# Reading an Interface One Substitution at a Time

The target is a bacterial dTDP-4-dehydrorhamnose 3,5-epimerase.

Target sequence: MQFKELGIAGAFIIEPNLFSDERGIFRRHYCSEEYAKHGINTGVMQGNVSENPHVHTLRGFHYQNAPHAEGKTISCITGSIYDIVVDLRSDSDTYLKWESVILDTDNRNQLYVPPGCANAFLTTEKKTIIHYYMSELYAPNSYQGFSYKDPEFNFIWPSAVEHISKKDENLPYYFDSLRFIKNT

Starting design, a 72-residue minibinder: GLLEEILEIYREYRKHMRRLRKSFIRQLEEWAEDEELRTEEKLAQIVNSYLRFSRRFTEVFVRSVEEAIAEH

The predicted pose of the binder on its target:
């Protein structure tokens, strides 16, 4: 596997090595040893699949706060997505930056999203299937999100959103819900 | 009490603003050193991003203090 760090510190595109013969292509999908060499040894606590029948389906932005902040390793099994990662780590050198990547069946790349970063994707093909590992269990009291339309980040999406859950559509803007409260 | 709470809110605000300033300065330095980045359009983008986030953090600070006062 080849690991290419993004403009977001500690986020990676993970490019597979392909082994081809007359039967097709074999590639390693996960390797804890190779991931650990790049600080991606997150231990798999959950594996999730989303099946998206419609093109221009949006999911996110989603993340979990400490102490249940999760790392995610995201793969496009079939179809295509445009994914945005946002750095919400206030001690990061890339705090409040965002970057976009394309994951599809042609590039076969994976995306690593570090703990403390939010992610969202827009499907760019119908019948898109996304698989991801998480380093933390779903923790509803730590679960957070914000609107894909948040004006402060100037997100660039490749198309209008045509399908979105009521929950994701009604997410607040990031700074509208942010508070500087240490203890309660 | 209320004083300690306000001071904690201020210290968090100051920490976020310090990080934002460091990122801004680093981006200005990168802009000055990279011929491909060195356009007035990209400079304006860097500055406008800093101004937007700076304004939002100040608003979050004000709101956090107002809520702390209202709870007393």
């Amino acid at each position: 596997m080849q690991f290419k760090e993004l403009g977001i510190a500690g986020a990676f595109i993970i490019e597979p090595n392909l082994f081809s013969d007359e039967r097709g292509i074999f590639r390693r999908h996960y390797c804890s040893e190779e991931y650990a060499k790049h600080g991606i040894n997150t231990g798999v606590m959950q594996g999730n699949v989303s099946e998206n029948p419609h093109v221009h389906t949006l999911r996110g932005f989603h993340y979990q706060n400490a102490p249940h902040a999760e790392g995610k390793t995201i793969s496009c099994i079939t179809g295509s997505i445009y994914d945005i990662v946002v750095d919400l780590r206030s001690d990061s050198d890339t705090y409040l930056k965002w970057e976009s990547v394309i994951l599809d069946t042609d590039n076969r790349n994976q995306l690593y999203v570090p703990p403390g970063c939010a992610n969202a994707f827009l499907t760019t093909e119908k019948k898109t299937i996304i698989h991801y590992y998480m380093s933390e269990l779903y923790a509803p009291n730590s679960y957070q999100g914000f609107s894909y339309k948040d004006p402060e980040f100037n997100f660039i999406w490749p198309s209008a959103v045509e399908h979105i859950s009521k929950k994701d559509e009604n997410l607040p803007y990031y700074f509208d819900s942010l508070r500087f409260i240490k203890n309660t | 009490g209320l004083l300690e709470e306000i001071l904690e809110i201020y210290r968090e605000y100051r920490k976020h603003m310090r990080r934002l300033r460091k990122s801004f300065i680093r981006q200005l330095e990168e802009w000055a050193e990279d011929e491909e980045l060195r356009t007035e359009e990209k400079l304006a983008q860097i500055v406008n991003s800093y101004l937007r986030f700076s304004r939002r953090f100040t608003e979050v600070f004000v709101r956090s203090v107002e809520e702390a006062i209202a709870e007393h």

Every structure and every outcome below comes from a structure prediction model; no assay has measured any of them.

## Helix 1 beside F180

What happens when I9, on the binder's first helix, becomes a small polar residue, in the mutant I9S?

Prediction: I9S is predicted to bind better than the starting design, and becomes the new baseline. The binder's I9 rests against the target's F180; S9 still does, and also meets I181. Elsewhere, the binder's S23 gains an H-bond to the backbone of Y95, and E30 gains a salt bridge with K97. These added polar contacts may help, though the link is only an inference.

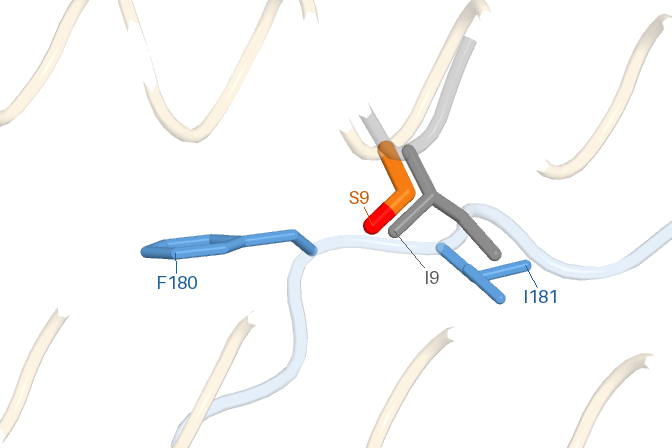
Close-up of I9S, with the old side chain gray, the new one orange and the target's F180 and I181 blue. Only one of the repeated predictions is pictured each time, with dashes for its possible hydrogen bonds; a bond that most other predictions lack is treated as absent in the text.

Can the same helix take a proline at position 12 and a polar residue at position 20, in the mutant E12P/L20N?

Prediction: the pair is predicted to be deleterious, so the baseline stays. P12 still touches the target's F180, as E12 does, and position 20 has only marginal contact either way. The contacts therefore don't account for the loss. Proline tends to disrupt helices, which is a plausible cause, but the two substitutions are not separated here.

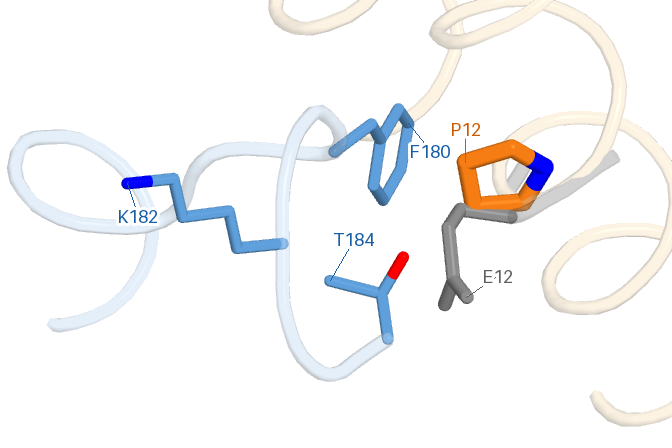
Close-up of E12P, with the target's F180, K182 and T184.

## Helix 2 near E152, and helix 1 again

Does the second helix need its positive charge at position 56? The mutant R56N removes it.

Prediction: R56N is predicted to be neutral, and the baseline stays. The binder's R56 lies against the target's E152 and F175 and forms salt bridges with E152 and D176. N56 loses both salt bridges but keeps the packing and gains an H-bond to E152. Retained contact may be enough to offset the lost charge.

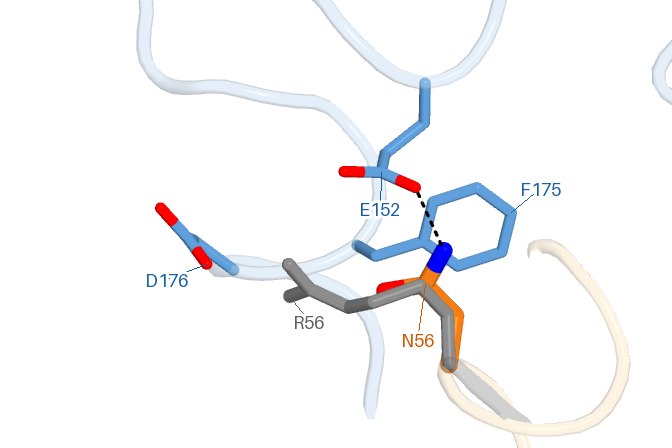
Close-up of R56N, with the target's E152, F175 and D176.

On helix 1, does Y13 need its hydroxyl? Y13F removes only that group.

Prediction: Y13F comes out behind the baseline, which is kept. Both aromatic rings pack against the target's F180, so the listed contacts don't explain the drop. All that can be said is that the model favors the more polar ring here.

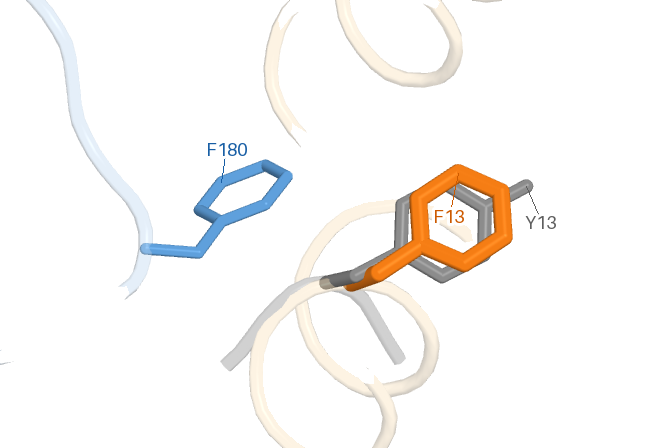
Close-up of Y13F, with the target's F180.

## Helix 1 along the S90 to Y95 loop

What if R19 gives way to a shorter, uncharged residue while R21 keeps its charge in a different form, in the mutant R19N/R21K?

Prediction: the modelled interaction gets stronger, and both substitutions join the baseline. The binder's R19 H-bonds to the backbone of the target's S90, packs on S90, D91 and Y95, and forms a salt bridge with D93. N19 keeps the H-bond and the packing on S90 and D91, but loses the rest. Position 21 has no steady target contact before or after. The contacts don't explain the gain, and neither substitution can claim it alone.

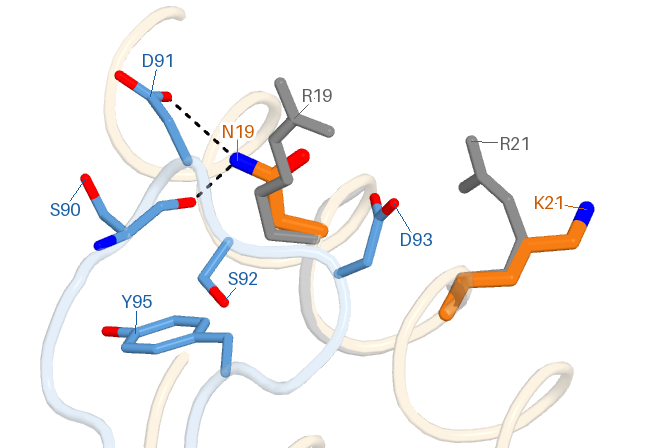
Close-up of R19N/R21K, with the target's S90, D91, S92, D93 and Y95.

Does L20 have to be nonpolar? L20Q tests a longer polar side chain.

Prediction: L20Q performs about as well as the baseline, which is unchanged. The binder's L20 only grazes the target's Y95 and L96, while Q20 packs on Y95. With so little contact at stake, a small effect is unsurprising.

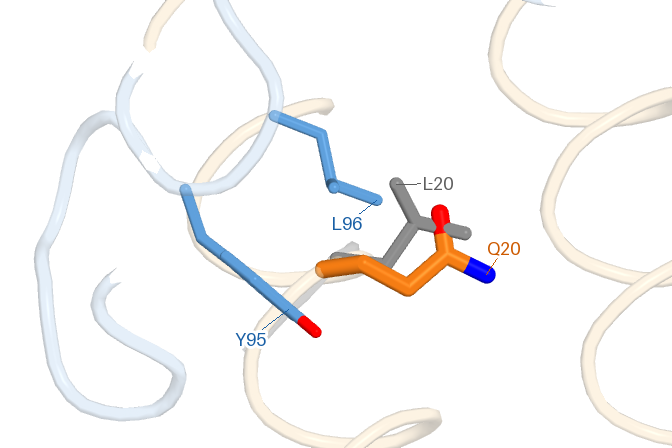
Close-up of L20Q, with the target's Y95 and L96.

## Two earlier positions, 9 and 56

Position 9 now holds serine. Would a large aromatic residue serve better, in S9Y?

Prediction: S9Y is predicted to be neutral, and S9 stays. Y9 adds packing on the target's K182 to the existing contact with F180, and the binder's E5 gains a salt bridge with K182. Against that, H16 no longer packs on Y95, and S64 loses its H-bond to the backbone of F180. Gains and losses may roughly cancel.

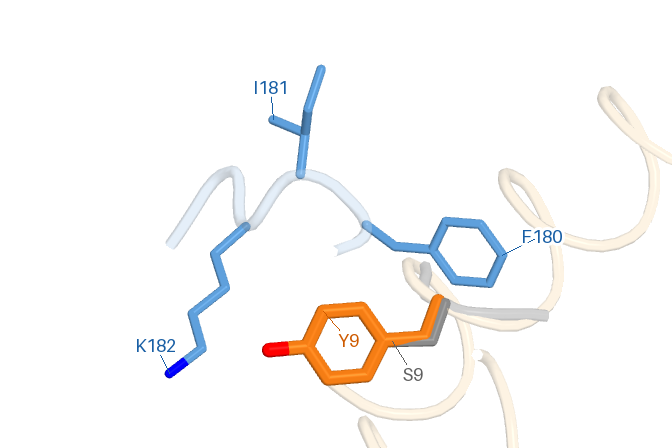
Close-up of S9Y, with the target's F180, I181 and K182.

What about a longer uncharged side chain at position 56, in R56Q?

Prediction: there is no clear change, and the baseline keeps R56. Q56 gives up the salt bridges with the target's E152 and D176 but still packs on E152 and F175. As with R56N, the packing appears to matter more than the charge.

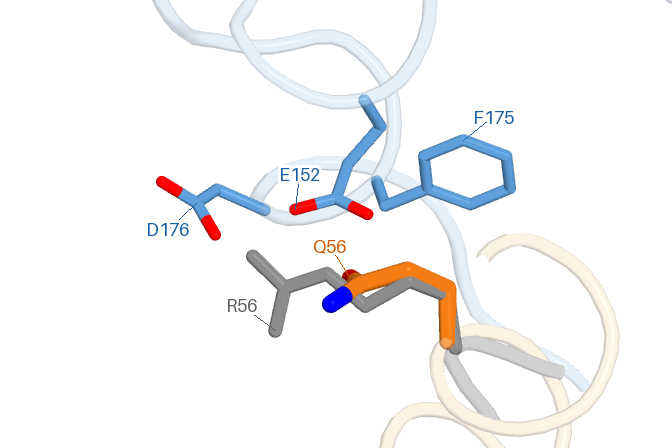
Close-up of R56Q, with the target's E152, F175 and D176.

## Helix 2 over L96, F153 and F175

Can F57 take on a hydroxyl while R63 reverses its charge, in F57Y/R63D?

Prediction: the double mutant is predicted to bind far worse, and is not carried forward. Y57 keeps every contact F57 makes, with the target's Y95, L96, F175, L178 and F180, and adds an H-bond to Y95. D63 has no steady contact, whereas R63 packs on R179 and H-bonds to the backbone of F175 and L178. That loss could contribute, but this mutant alone cannot divide the blame.

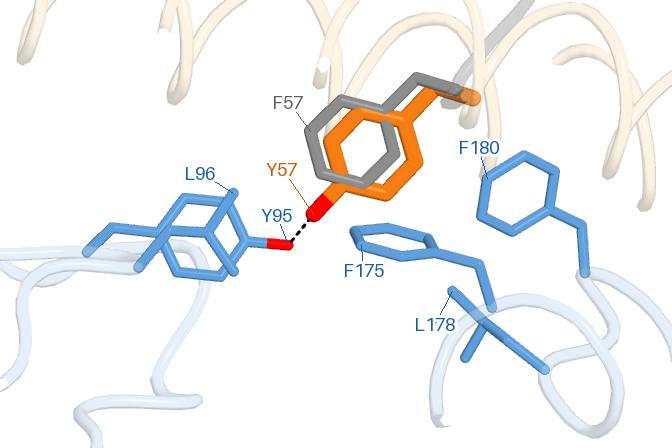
Close-up of F57Y from the F57Y/R63D mutant, with the target's Y95, L96, F175, L178 and F180.

Could a charged residue replace F53, in F53E?

Prediction: the modelled interaction gets far weaker, and F53 remains. The binder's F53 packs on the target's L96, E152, F153 and F175. The model cannot place E53 reliably. A negative charge is likely to suit neither this largely nonpolar pocket nor its acidic neighbor, E152.

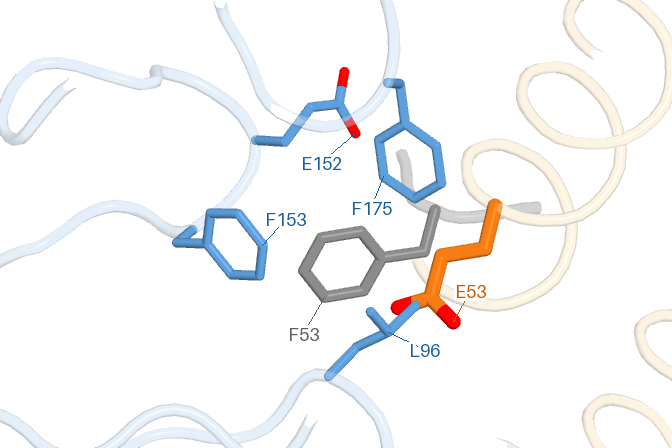
Close-up of F53E, with the target's L96, E152, F153 and F175.

Is a small residue at 53 easier to accept, when K15 on helix 1 also becomes glycine, in K15G/F53S?

Prediction: this pair comes out behind, and the baseline stands. The binder shifts on the target, and S53 touches Y95 instead of the four residues F53 holds. Losing that nonpolar bulk is a likely factor, but glycine can loosen a helix, so the effects remain entangled.

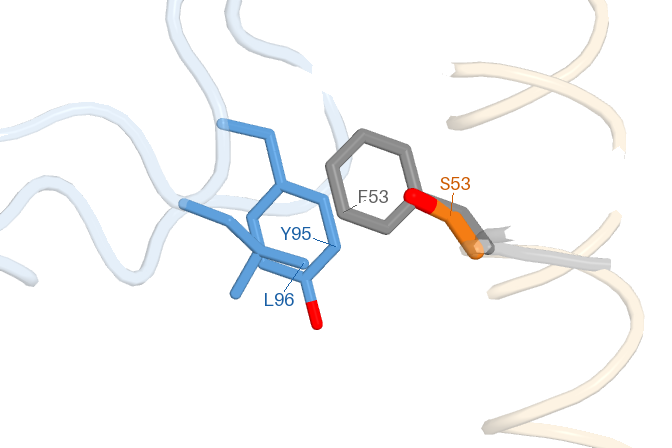
Close-up of F53S from the K15G/F53S mutant, with the old binder laid onto the new pose and the target's Y95 and L96.

And F57Y by itself, with R63 left in place?

Prediction: F57Y alone is predicted to be strongly deleterious, so F57 stays. Again Y57 keeps all of F57's packing and adds an H-bond to the target's Y95, so the contacts don't explain the result. One inference is that a polar hydroxyl is costly in this mostly nonpolar spot. The substitution is harmful without R63D, whose own effect remains unknown.

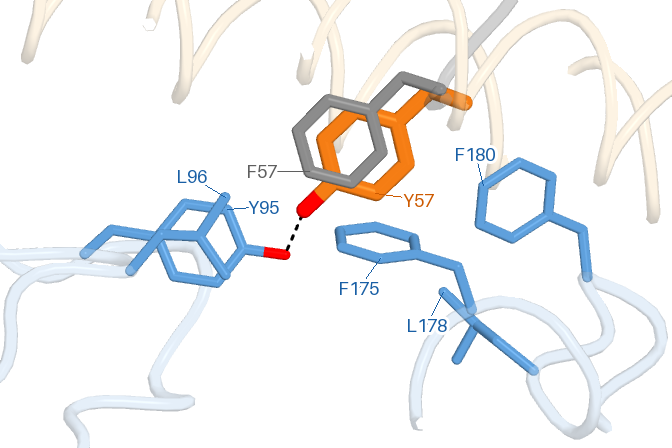
Close-up of F57Y alone, with the target's Y95, L96, F175, L178 and F180.

## Helix 1 once more, from F180 to D93

Now that N19 and K21 are present, what does returning position 9 to isoleucine do, in S9I?

Prediction: S9I comes out ahead and becomes the baseline. That reverses the first result, even though both side chains pack on the target's F180. The binder's R63 merely trades an H-bond to the backbone of L178 for one to the backbone of D176. The contacts don't settle the matter; the preference may depend on the rest of the design.

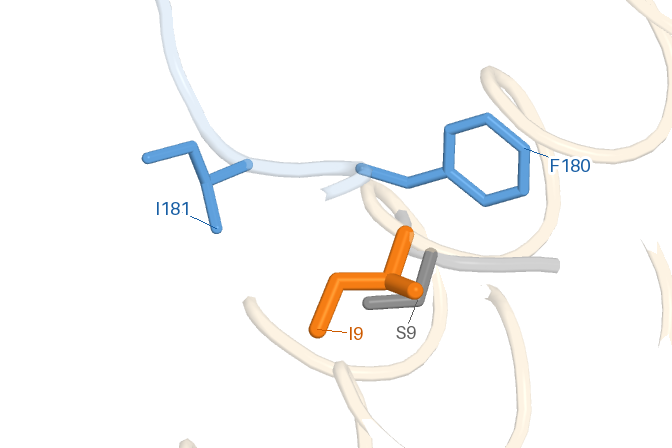
Close-up of S9I, with the target's F180 and I181.

What if R26 swaps positive charge for negative, in R26E?

Prediction: R26E is predicted to bind worse, and R26 stays. The binder's R26 packs on the target's D93 and T94, while E26 makes only slight contact with D93. Repulsion between two acidic side chains is a reasonable explanation.

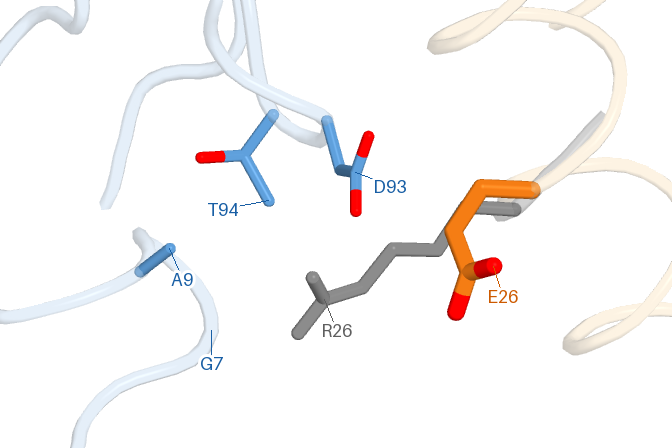
Close-up of R26E, with the target's G7, A9, D93 and T94.

## Helix 2 at position 57

Would a nonpolar residue without an aromatic ring work at 57, in F57L?

Prediction: F57L is predicted to be beneficial and enters the baseline. L57 packs on the target's F175 and F180 but gives up F57's contacts with Y95, L96 and L178. Fewer contacts don't explain a gain, though leucine does keep the site nonpolar, unlike tyrosine.

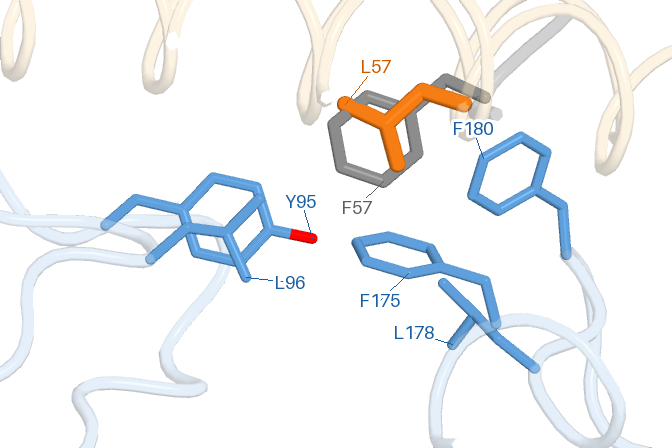
Close-up of F57L, with the target's Y95, L96, F175, L178 and F180.

## The final design

The F57L mutant is the best design overall, and is predicted to bind far better than the start. It differs from the start by R19N, R21K and F57L, with position 9 back to isoleucine.

Final design: GLLEEILEIYREYRKHMRNLKKSFIRQLEEWAEDEELRTEEKLAQIVNSYLRFSRRLTEVFVRSVEEAIAEH

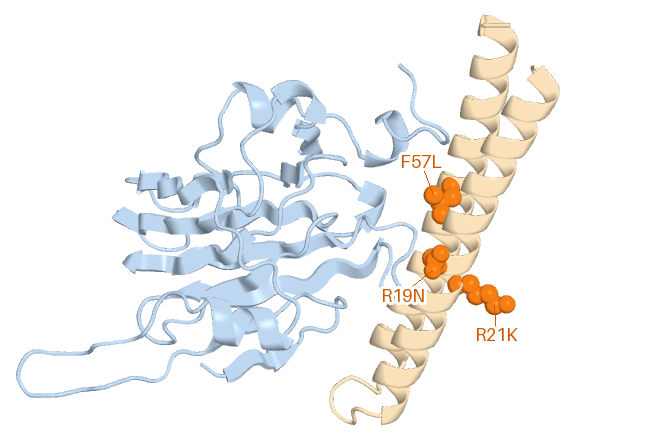
The whole final complex, with the target pale blue, the binder pale orange and the side chains that differ from the start as orange spheres.

## What this target wants from a binder

The predictions favor a nonpolar core on helix 2. Position 53 wants a bulky nonpolar side chain against the target's L96, F153 and F175: glutamate is strongly disfavored, and serine fares poorly too, though only alongside K15G. Position 57 also wants a nonpolar side chain, with leucine ahead of phenylalanine and tyrosine far behind.

On helix 1, the predictions favor tyrosine over phenylalanine at 13, beside the target's F180, and arginine over glutamate at 26, near D93. Asparagine at 19 holds the backbone of S90, but its benefit is known only together with R21K. Position 9 accepts serine, tyrosine or isoleucine, with a ranking that seems to shift with context.

Position 56 tolerates losing its charge, and position 20 tolerates glutamine. The things to avoid are acidic side chains facing D93 or the nonpolar pocket, a hydroxyl at 57 and, more tentatively, proline within helix 1. An added H-bond or a longer contact list does not guarantee a better prediction.